# Designing a minibinder against GrpE

A phenylalanine lies among leucines, isoleucines and a valine on a helical surface of the protein GrpE from Candidatus Paceibacterota. This surface is the site for a helical minibinder of 90 residues. All structures and binding effects described here come from computation, and none has been measured.

Target sequence: MKKQKPQSPVDSLQERIAELESQVEMLTERERRAQADYANVLRRTKEERSNLVKFATIDIVTDLLESFEHLSLAAEQLQDAGLTMIISRLWQTLNSHGVEEIEVLGKPFDPTTMEAVAPADEANKDAVVTKVVRRGYSLNGKVIQFAKVST

Starting binder: SSEEIQELAEEFGMSKEELAAVFALLLELILEDGPDAFEAFVDDDDDDDASPTARELLRAARAILRRRGIDAKKFLKAFLKMFKRKIRSR

Structure prediction before any mutation:
Amino acid sequence: MKKQKPQSPVDSLQERIAELESQVEMLTERERRAQADYANVLRRTKEERSNLVKFATIDIVTDLLESFEHLSLAAEQLQDAGLTMIISRLWQTLNSHGVEEIEVLGKPFDPTTMEAVAPADEANKDAVVTKVVRRGYSLNGKVIQFAKVST
Amino acid sequence: SSEEIQELAEEFGMSKEELAAVFALLLELILEDGPDAFEAFVDDDDDDDASPTARELLRAARAILRRRGIDAKKFLKAFLKMFKRKIRSR
């Protein structure tokens, strides 16, 4: 233990107060930073969980995609506002995660996105789509359901 | 997978269109309140803590299932198991 020059009792107390004030500032800042880090972890965890739920929802709807299309048409025909709203919210969720309807009406027949209701004649391969029998869908540009069309 | 959907349809004697109708209600519930709230509702016949929207969706789904003679609690548990498996597979 090294000896130091004597200090006045007031000076010694003032040094201790300054040390404690510095420690309070440091601990306060560490607490604030720890609280911010915790809030960020909670936010990221919520976002990841929400995304997993949305992906699971997309998987289920994709497995029944034709049946959900039939349900959507039935809701419109019955003018059931409650069911129409629920289905619309489901489609909005799918669209926000990259599921899109393939636009086919009025376009030339394209076998990479479409199936003809009847076998296509070679002479009619440039015919345009006049009726959509079943909607087609893509997920992030990859076809997950071919449109079924009449030309 | 579509095999899981087909197995569920066969187990409960439902068409795919009937499944889609019930699934639309259940998926909307899960999107609004989360899968943990749904699990609590399935295990508790009393859904007093459910949001008004979730309570209506669950009541509608149960009514469809019961009208078809389907054990609603058994169906909802099977749906939840399938949904959780899809979450785990990611």

Every mutation is in the binder. Each mutant is made from, and compared with, the working design, meaning the best design up to that point.

## Helix 2 and the target's hydrophobic face

What happens when the starting binder takes Glu4Met, Ala20Leu and Ala60Gln?

Predicted binding is stronger, and this mutant becomes the working design. On binder helix 2, Ala20 rests against the target's Phe68, while the longer leucine reaches Ser67 as well. The binder's Leu27 also picks up target Val61 and Phe68. Position 4, on helix 1, has no lasting contact before or after, and the new Gln60 on helix 4 only grazes target Ile86 and Arg89. Fuller packing around Phe68 is a plausible cause, but the three mutations are not tested separately.

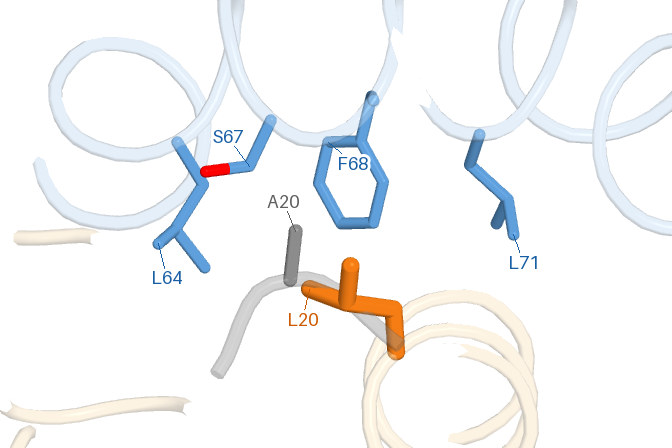
Ala20Leu is shown with the old side chain in gray, the new one in orange, and target Leu64, Ser67, Phe68 and Leu71 in blue. Each close-up shows one of several predicted models, with close polar atoms joined by dashes; the description keeps to bonds found in a majority of the models.

How does a mutant with Leu27Phe, Arg67Asp and Lys73Asp compare?

Predicted binding is about the same, so the working design stays. Leu27, on helix 2, sits against target Thr57, Ile60, Val61 and Phe68. Phenylalanine trades Thr57 for Leu64, which suggests that this patch can accommodate a larger nonpolar group. Binder positions 67 and 73, on helices 4 and 5, stay clear of the target with either charge.

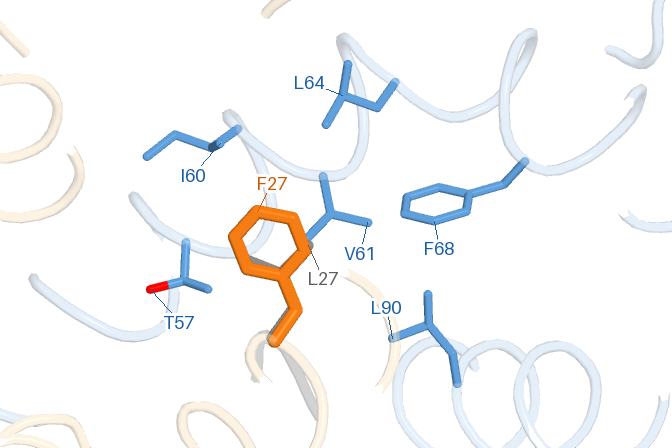
Leu27Phe is shown with target Thr57, Ile60, Val61, Leu64, Phe68 and Leu90.

What do Leu27Val, Leu31Glu and Gln60Asn do together?

They leave predicted binding far weaker, and the model cannot place the binder reliably. In the working design, Leu31 on helix 2 lies against target Thr57, Ile58, Thr93 and His97. Glutamate would bring a charge into that snug spot, while valine would shorten the reach of position 27. Either could matter more than the change at the peripheral binder position 60.

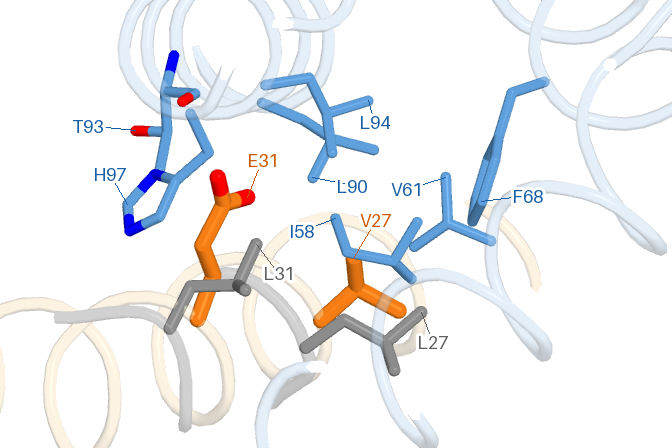
Leu31Glu and Leu27Val, with the mutant laid onto the earlier design's pose, are shown near target Ile58, Val61, Phe68 and His97.

What is the effect of Ile30Lys alone?

Predicted binding becomes much weaker. Ile30, on helix 2, lies against target Thr57, whereas lysine meets target Ile60 and the whole binder shifts. Its Ile5 leaves target Leu64, and its Leu20 moves from Ser67 to the target's Leu83. A charged side chain probably fits poorly beside this largely nonpolar surface.

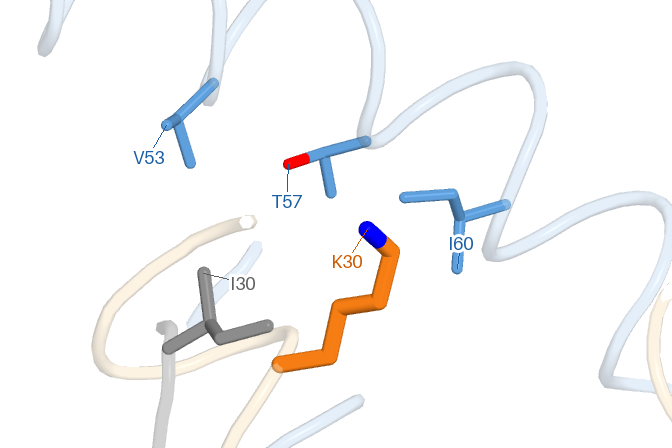
Ile30Lys is shown with target Val53, Thr57 and Ile60.

How does the binder fare with Ala21Asp, Leu27Gln and Met82Phe?

Far weaker binding is predicted, with no dependable placement on the target. Ala21, on helix 2, lightly touches target Leu71, Leu83 and Ile86, and Met82, on helix 5, brushes target Ile60. Aspartate at 21 and glutamine at 27 would both put polar groups against hydrocarbon, losing water without obvious partners to replace it. The bulkier Phe82 may contribute too.

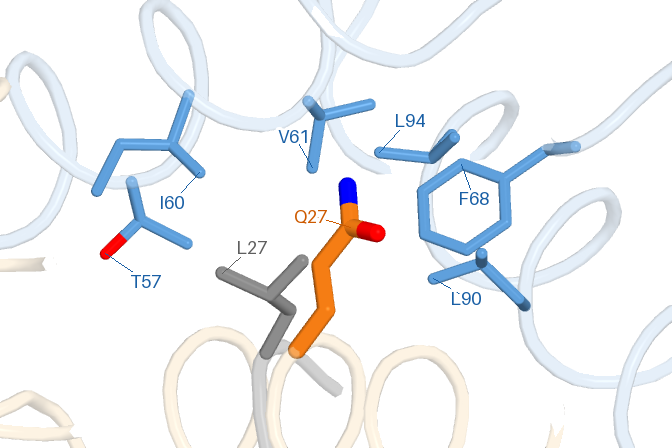
Leu27Gln, with the mutant laid onto the earlier design's pose, is shown among target Thr57, Ile60, Val61, Phe68 and Leu90.

What follows from Leu20Val, Leu31Tyr and Arg90Asp?

Predicted binding is again far weaker, and the binder's position is uncertain. Valine may fall short of target Ser67 and Phe68, and tyrosine may crowd the space that Leu31 fills. The binder's last residue, Arg90, forms a salt bridge with target Asp59, which an aspartate would repel. Their separate effects are unknown.

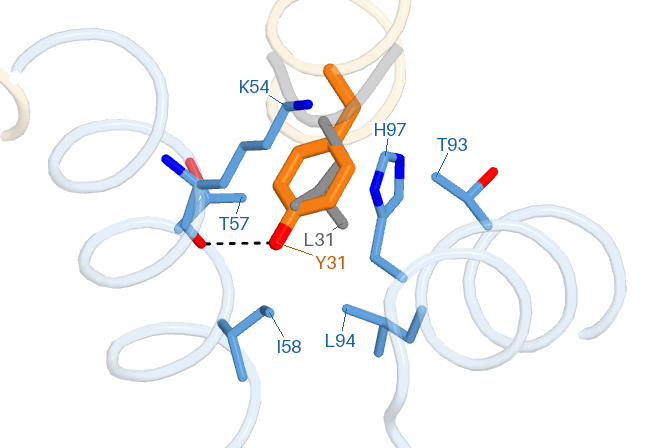
Leu31Tyr is shown with target Lys54, Thr57, Ile58, Thr93, Leu94 and His97.

What does Leu27Ile do by itself?

It gives stronger predicted binding and is carried into the working design. Isoleucine keeps target Thr57, Val61 and Phe68, and exchanges Ile60 for Leu90. The binder's Ala21 also settles against target Ile86. Leucine and isoleucine have the same atoms but branch at different points, so the gain probably comes from shape.

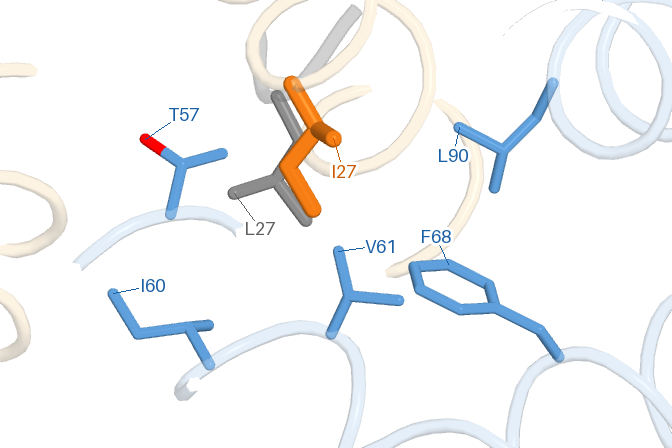
Leu27Ile is shown with target Thr57, Ile60, Val61, Phe68 and Leu90.

## The flanks of the hydrophobic face

What comes of combining Glu17Ile, Asp45Gly and Ile87Leu?

The mutant's predicted binding is much weaker. On helix 2, position 17 moves from target Leu71 to Leu78 and Asp80. On helix 5, position 87 leaves target Leu52 and only skims Ile60. The binder's Leu20 loses target Phe68 and its Ala24 loses Leu90, suggesting that helix 2 is less well seated. Position 45 is in a loop away from the target, though glycine could loosen the fold.

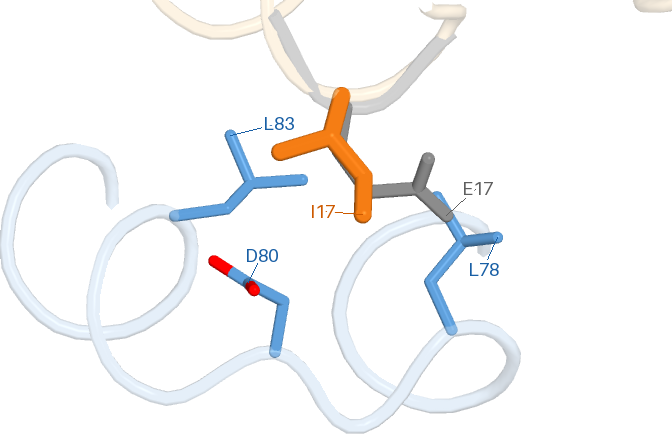
Glu17Ile, with the old binder laid onto the new pose, is shown beside target Leu78, Asp80 and Leu83.

How do Ile5Tyr, Ala24Leu and Arg90Gly affect the design?

Binding is predicted to be far weaker, and no trustworthy pose emerges. Ala24, on helix 2, sits against target Leu90, where a leucine might prop the helices apart. Tyrosine also adds bulk where Ile5 on helix 1 meets target Leu64, and glycine cannot keep the salt bridge to target Asp59. Any of these could be responsible.

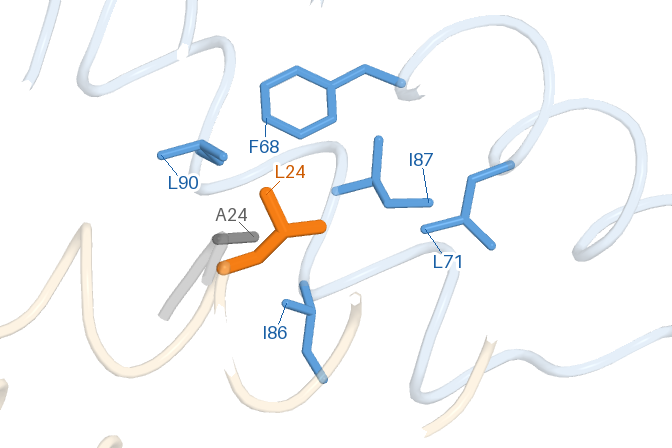
Ala24Leu is shown with target Phe68, Leu71, Ile86, Ile87 and Leu90.

What about Leu20Phe with Glu32Val and Asp36Asn?

Predicted binding turns out much weaker. Phe20 keeps target Ser67 and Phe68 and adds Leu71, but on the same helix Val32 barely reaches target Thr93, which Glu32 rests on. Position 36, on helix 3, remains a glancing neighbor of target Lys46 and Arg49, now without a complementary charge. The binder's Ala21, Met82 and Phe83 also lose packing, so a local gain can accompany a looser fit overall.

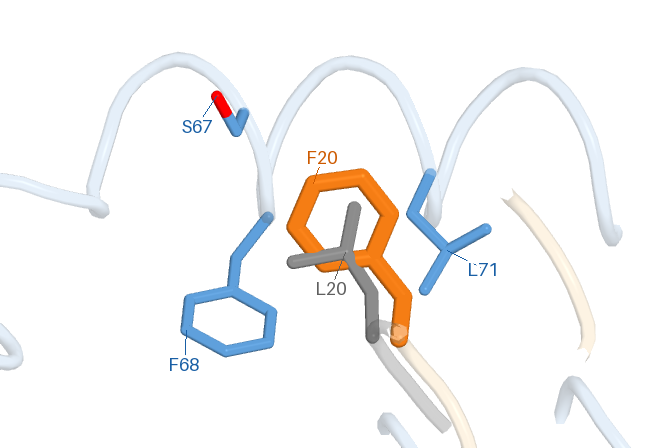
Leu20Phe is shown with target Ser67, Phe68 and Leu71.

What results from Ser1Glu, Ile27Thr and Lys86Leu?

The prediction is for far weaker binding. Threonine at 27 keeps target Thr57 and Val61 but loses Phe68 and Leu90. Glutamate at the binder's N-terminus brings a like charge close to target Asp63. On helix 5, leucine at 86 still touches target Ile60 but gives up the lysine's salt bridge to that same Asp63. Poorer packing and poorer charge pairing may both contribute.

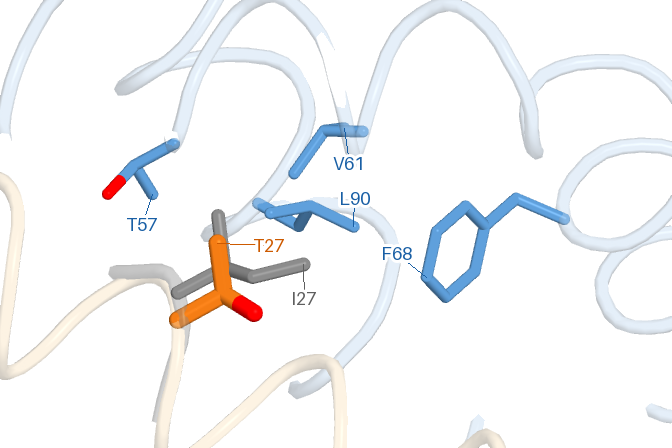
Ile27Thr is shown with target Thr57, Val61, Phe68 and Leu90.

How does the combination of Glu17Ile, Glu28Thr and Glu32Asn perform?

Predicted binding hardly changes, and the working design is kept. On helix 2, Glu28 has a salt bridge with target Arg89 and a hydrogen bond to Thr93, whereas threonine simply leans on Arg89. Asn32 only brushes Thr93, and Ile17 shifts from target Leu71 to Ala74 and Leu83. These polar links appear dispensable in this combination. Glu17Ile is tolerated here, so it is unlikely to explain the earlier loss by itself.

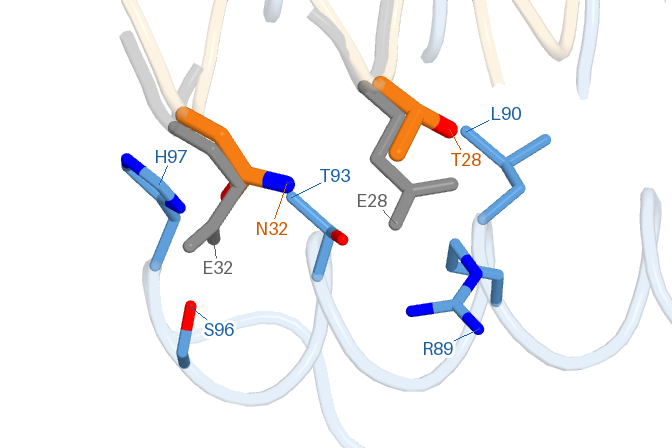
Glu28Thr and Glu32Asn are shown with target Arg89, Leu90, Thr93, Ser96 and His97.

What does Ser2Asp do on its own?

It leaves predicted binding essentially level and is not adopted. Ser2, on helix 1, has no persistent contact, and aspartate merely grazes target Ser67. The position probably stays mostly in water.

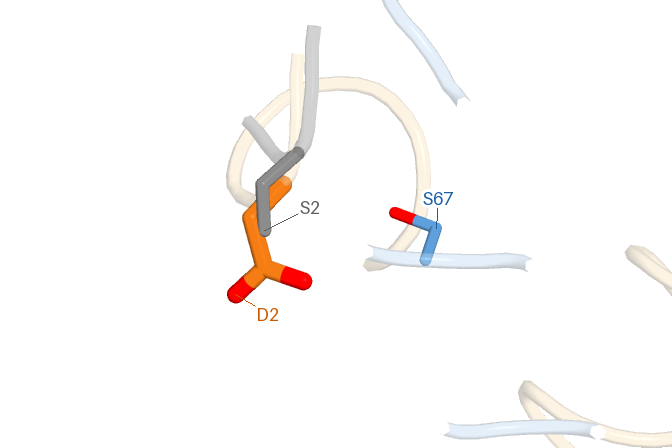
Ser2Asp is shown beside target Ser67.

## Helices 2 and 5 around the target's Thr57

What happens with Glu11Lys, Glu28Thr and Phe83Leu?

Predicted binding grows stronger, and all three mutations enter the working design. On helix 5, leucine at 83 keeps target Ala56, Thr57 and Ile60 while letting go of Val53. Thr28 lies against target Thr93, and the binder's Glu32 takes over the salt bridge to Arg89. The binder's Phe23 now packs against target Leu64, and its Ile30 against Thr57. Position 11, on helix 1, remains out of contact. The smaller residues may let the helices settle better, but no single mutation can be credited.

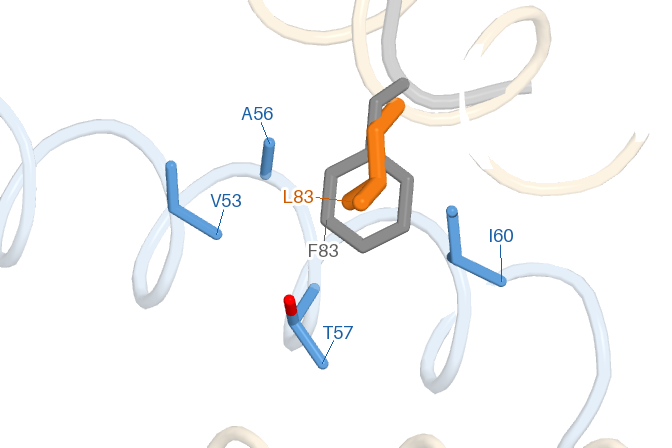
Phe83Leu is shown with target Val53, Ala56, Thr57 and Ile60.

What is the outcome of Ile30Val?

Predicted binding is about equal, so isoleucine stays. Both side chains touch target Thr57. Set beside the lysine mutant, this suggests that a compact nonpolar group suits position 30, with some latitude in size.

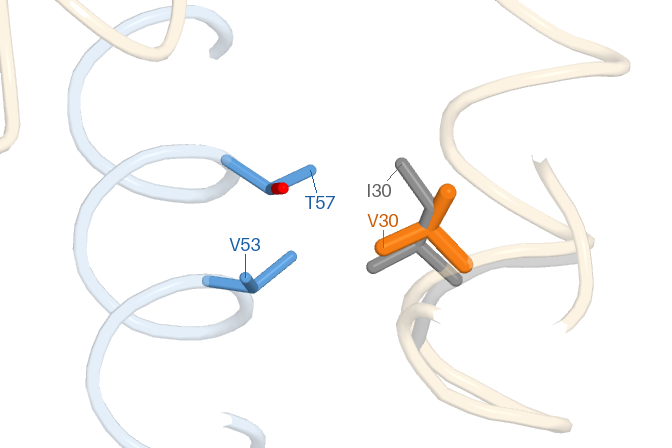
Ile30Val is shown with target Val53 and Thr57.

How do Ala21Tyr, Leu31Ala and Glu32Asp play out?

Predicted binding is far weaker, with no convincing arrangement of the two chains. Alanine would remove most of Leu31's packing against target Lys54, Thr57, Ile58, Thr93 and His97. Aspartate may be too short to keep Glu32's links to target Arg89 and Thr93, and tyrosine may not fit where Ala21 faces target Leu71, Leu83 and Ile86. The loss cannot be pinned on one of them.

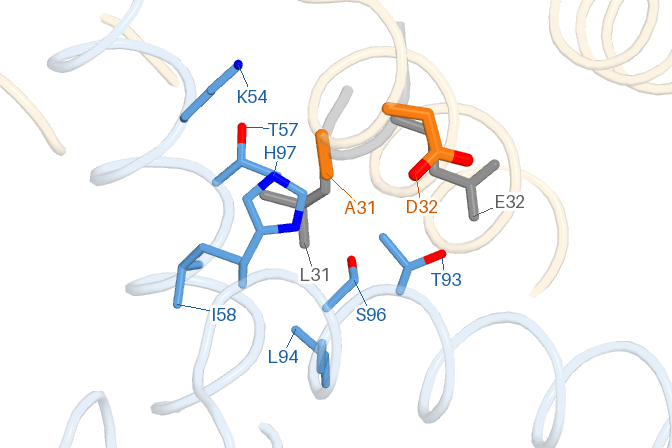
Leu31Ala and Glu32Asp are shown near target Lys54, Thr57, Ile58, Thr93 and His97.

What does Leu83Asp do?

It makes predicted binding weaker. Aspartate keeps target Ile60 but loses Ala56 and Thr57. Nearby, the binder's Lys86 leaves target Ala56 and its Arg90 leaves Phe55. Both phenylalanine and leucine cover this patch, so a short, charged side chain is probably ill matched to it.

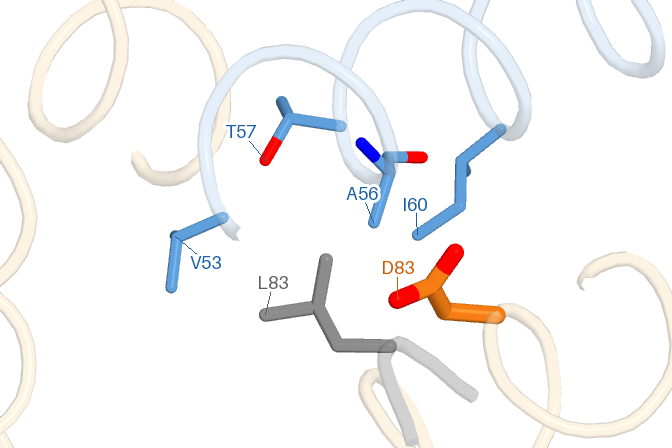
Leu83Asp is shown with target Val53, Ala56, Thr57 and Ile60.

What changes with Glu17Val?

Predicted binding is much the same, and glutamate is retained. The contact at this end of helix 2 moves from the target's Leu71 to its Leu83. Nonpolar residues at 17 seem to find different neighbors without a clear advantage.

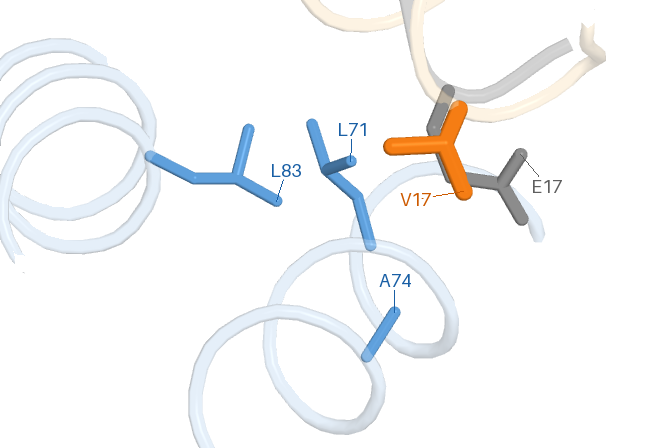
Glu17Val is shown with target Leu71, Ala74 and Leu83.

## The whole interface

The best design carries Glu4Met, Glu11Lys, Ala20Leu, Leu27Ile, Glu28Thr, Ala60Gln and Phe83Leu. Its predicted binding is far stronger than that of the starting binder, and its interface is modelled with confidence.

Final binder: SSEMIQELAEKFGMSKEELLAVFALLITLILEDGPDAFEAFVDDDDDDDASPTARELLRQARAILRRRGIDAKKFLKAFLKMLKRKIRSR

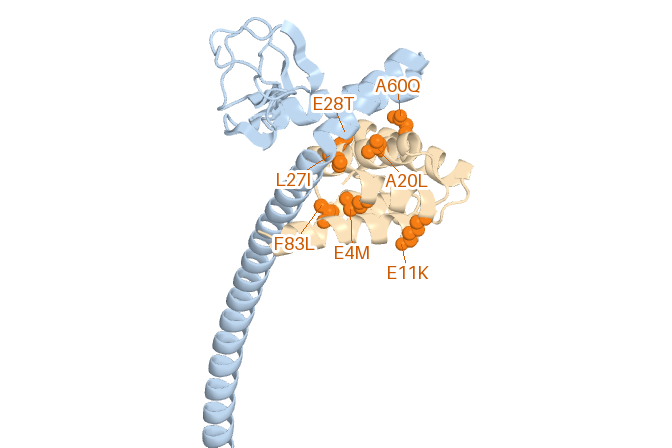
The final complex is shown with the target in pale blue, the binder in pale orange, and side chains that differ from the start as orange spheres.

The predictions favor a nonpolar stripe along binder helix 2. Isoleucine does best among the residues tried at 27, spanning target Thr57, Val61, Phe68 and Leu90. Leucine suits 20, beside target Phe68, and isoleucine or valine suits 30. Leucine at 31 and alanines at 21 and 24 appear worth keeping, though their replacements are tested only alongside other mutations.

On helix 5, the predictions favor a hydrophobic residue at 83, over target Ala56, Thr57 and Ile60. Complementary charges line the rim: binder Lys86 pairs with target Asp63, Arg90 with Asp59, Glu32 with Arg89, and Asp36 with Arg49, although none of these pairs is tested alone. Binder positions 2 and 17 are more forgiving.

The clearest things to avoid are lysine at binder position 30 and aspartate at 83, each of which weakens predicted binding by itself. The combined mutants also caution against polar residues at 27, bulk at 21 and 24, and acidic groups facing the target's Asp59 and Asp63.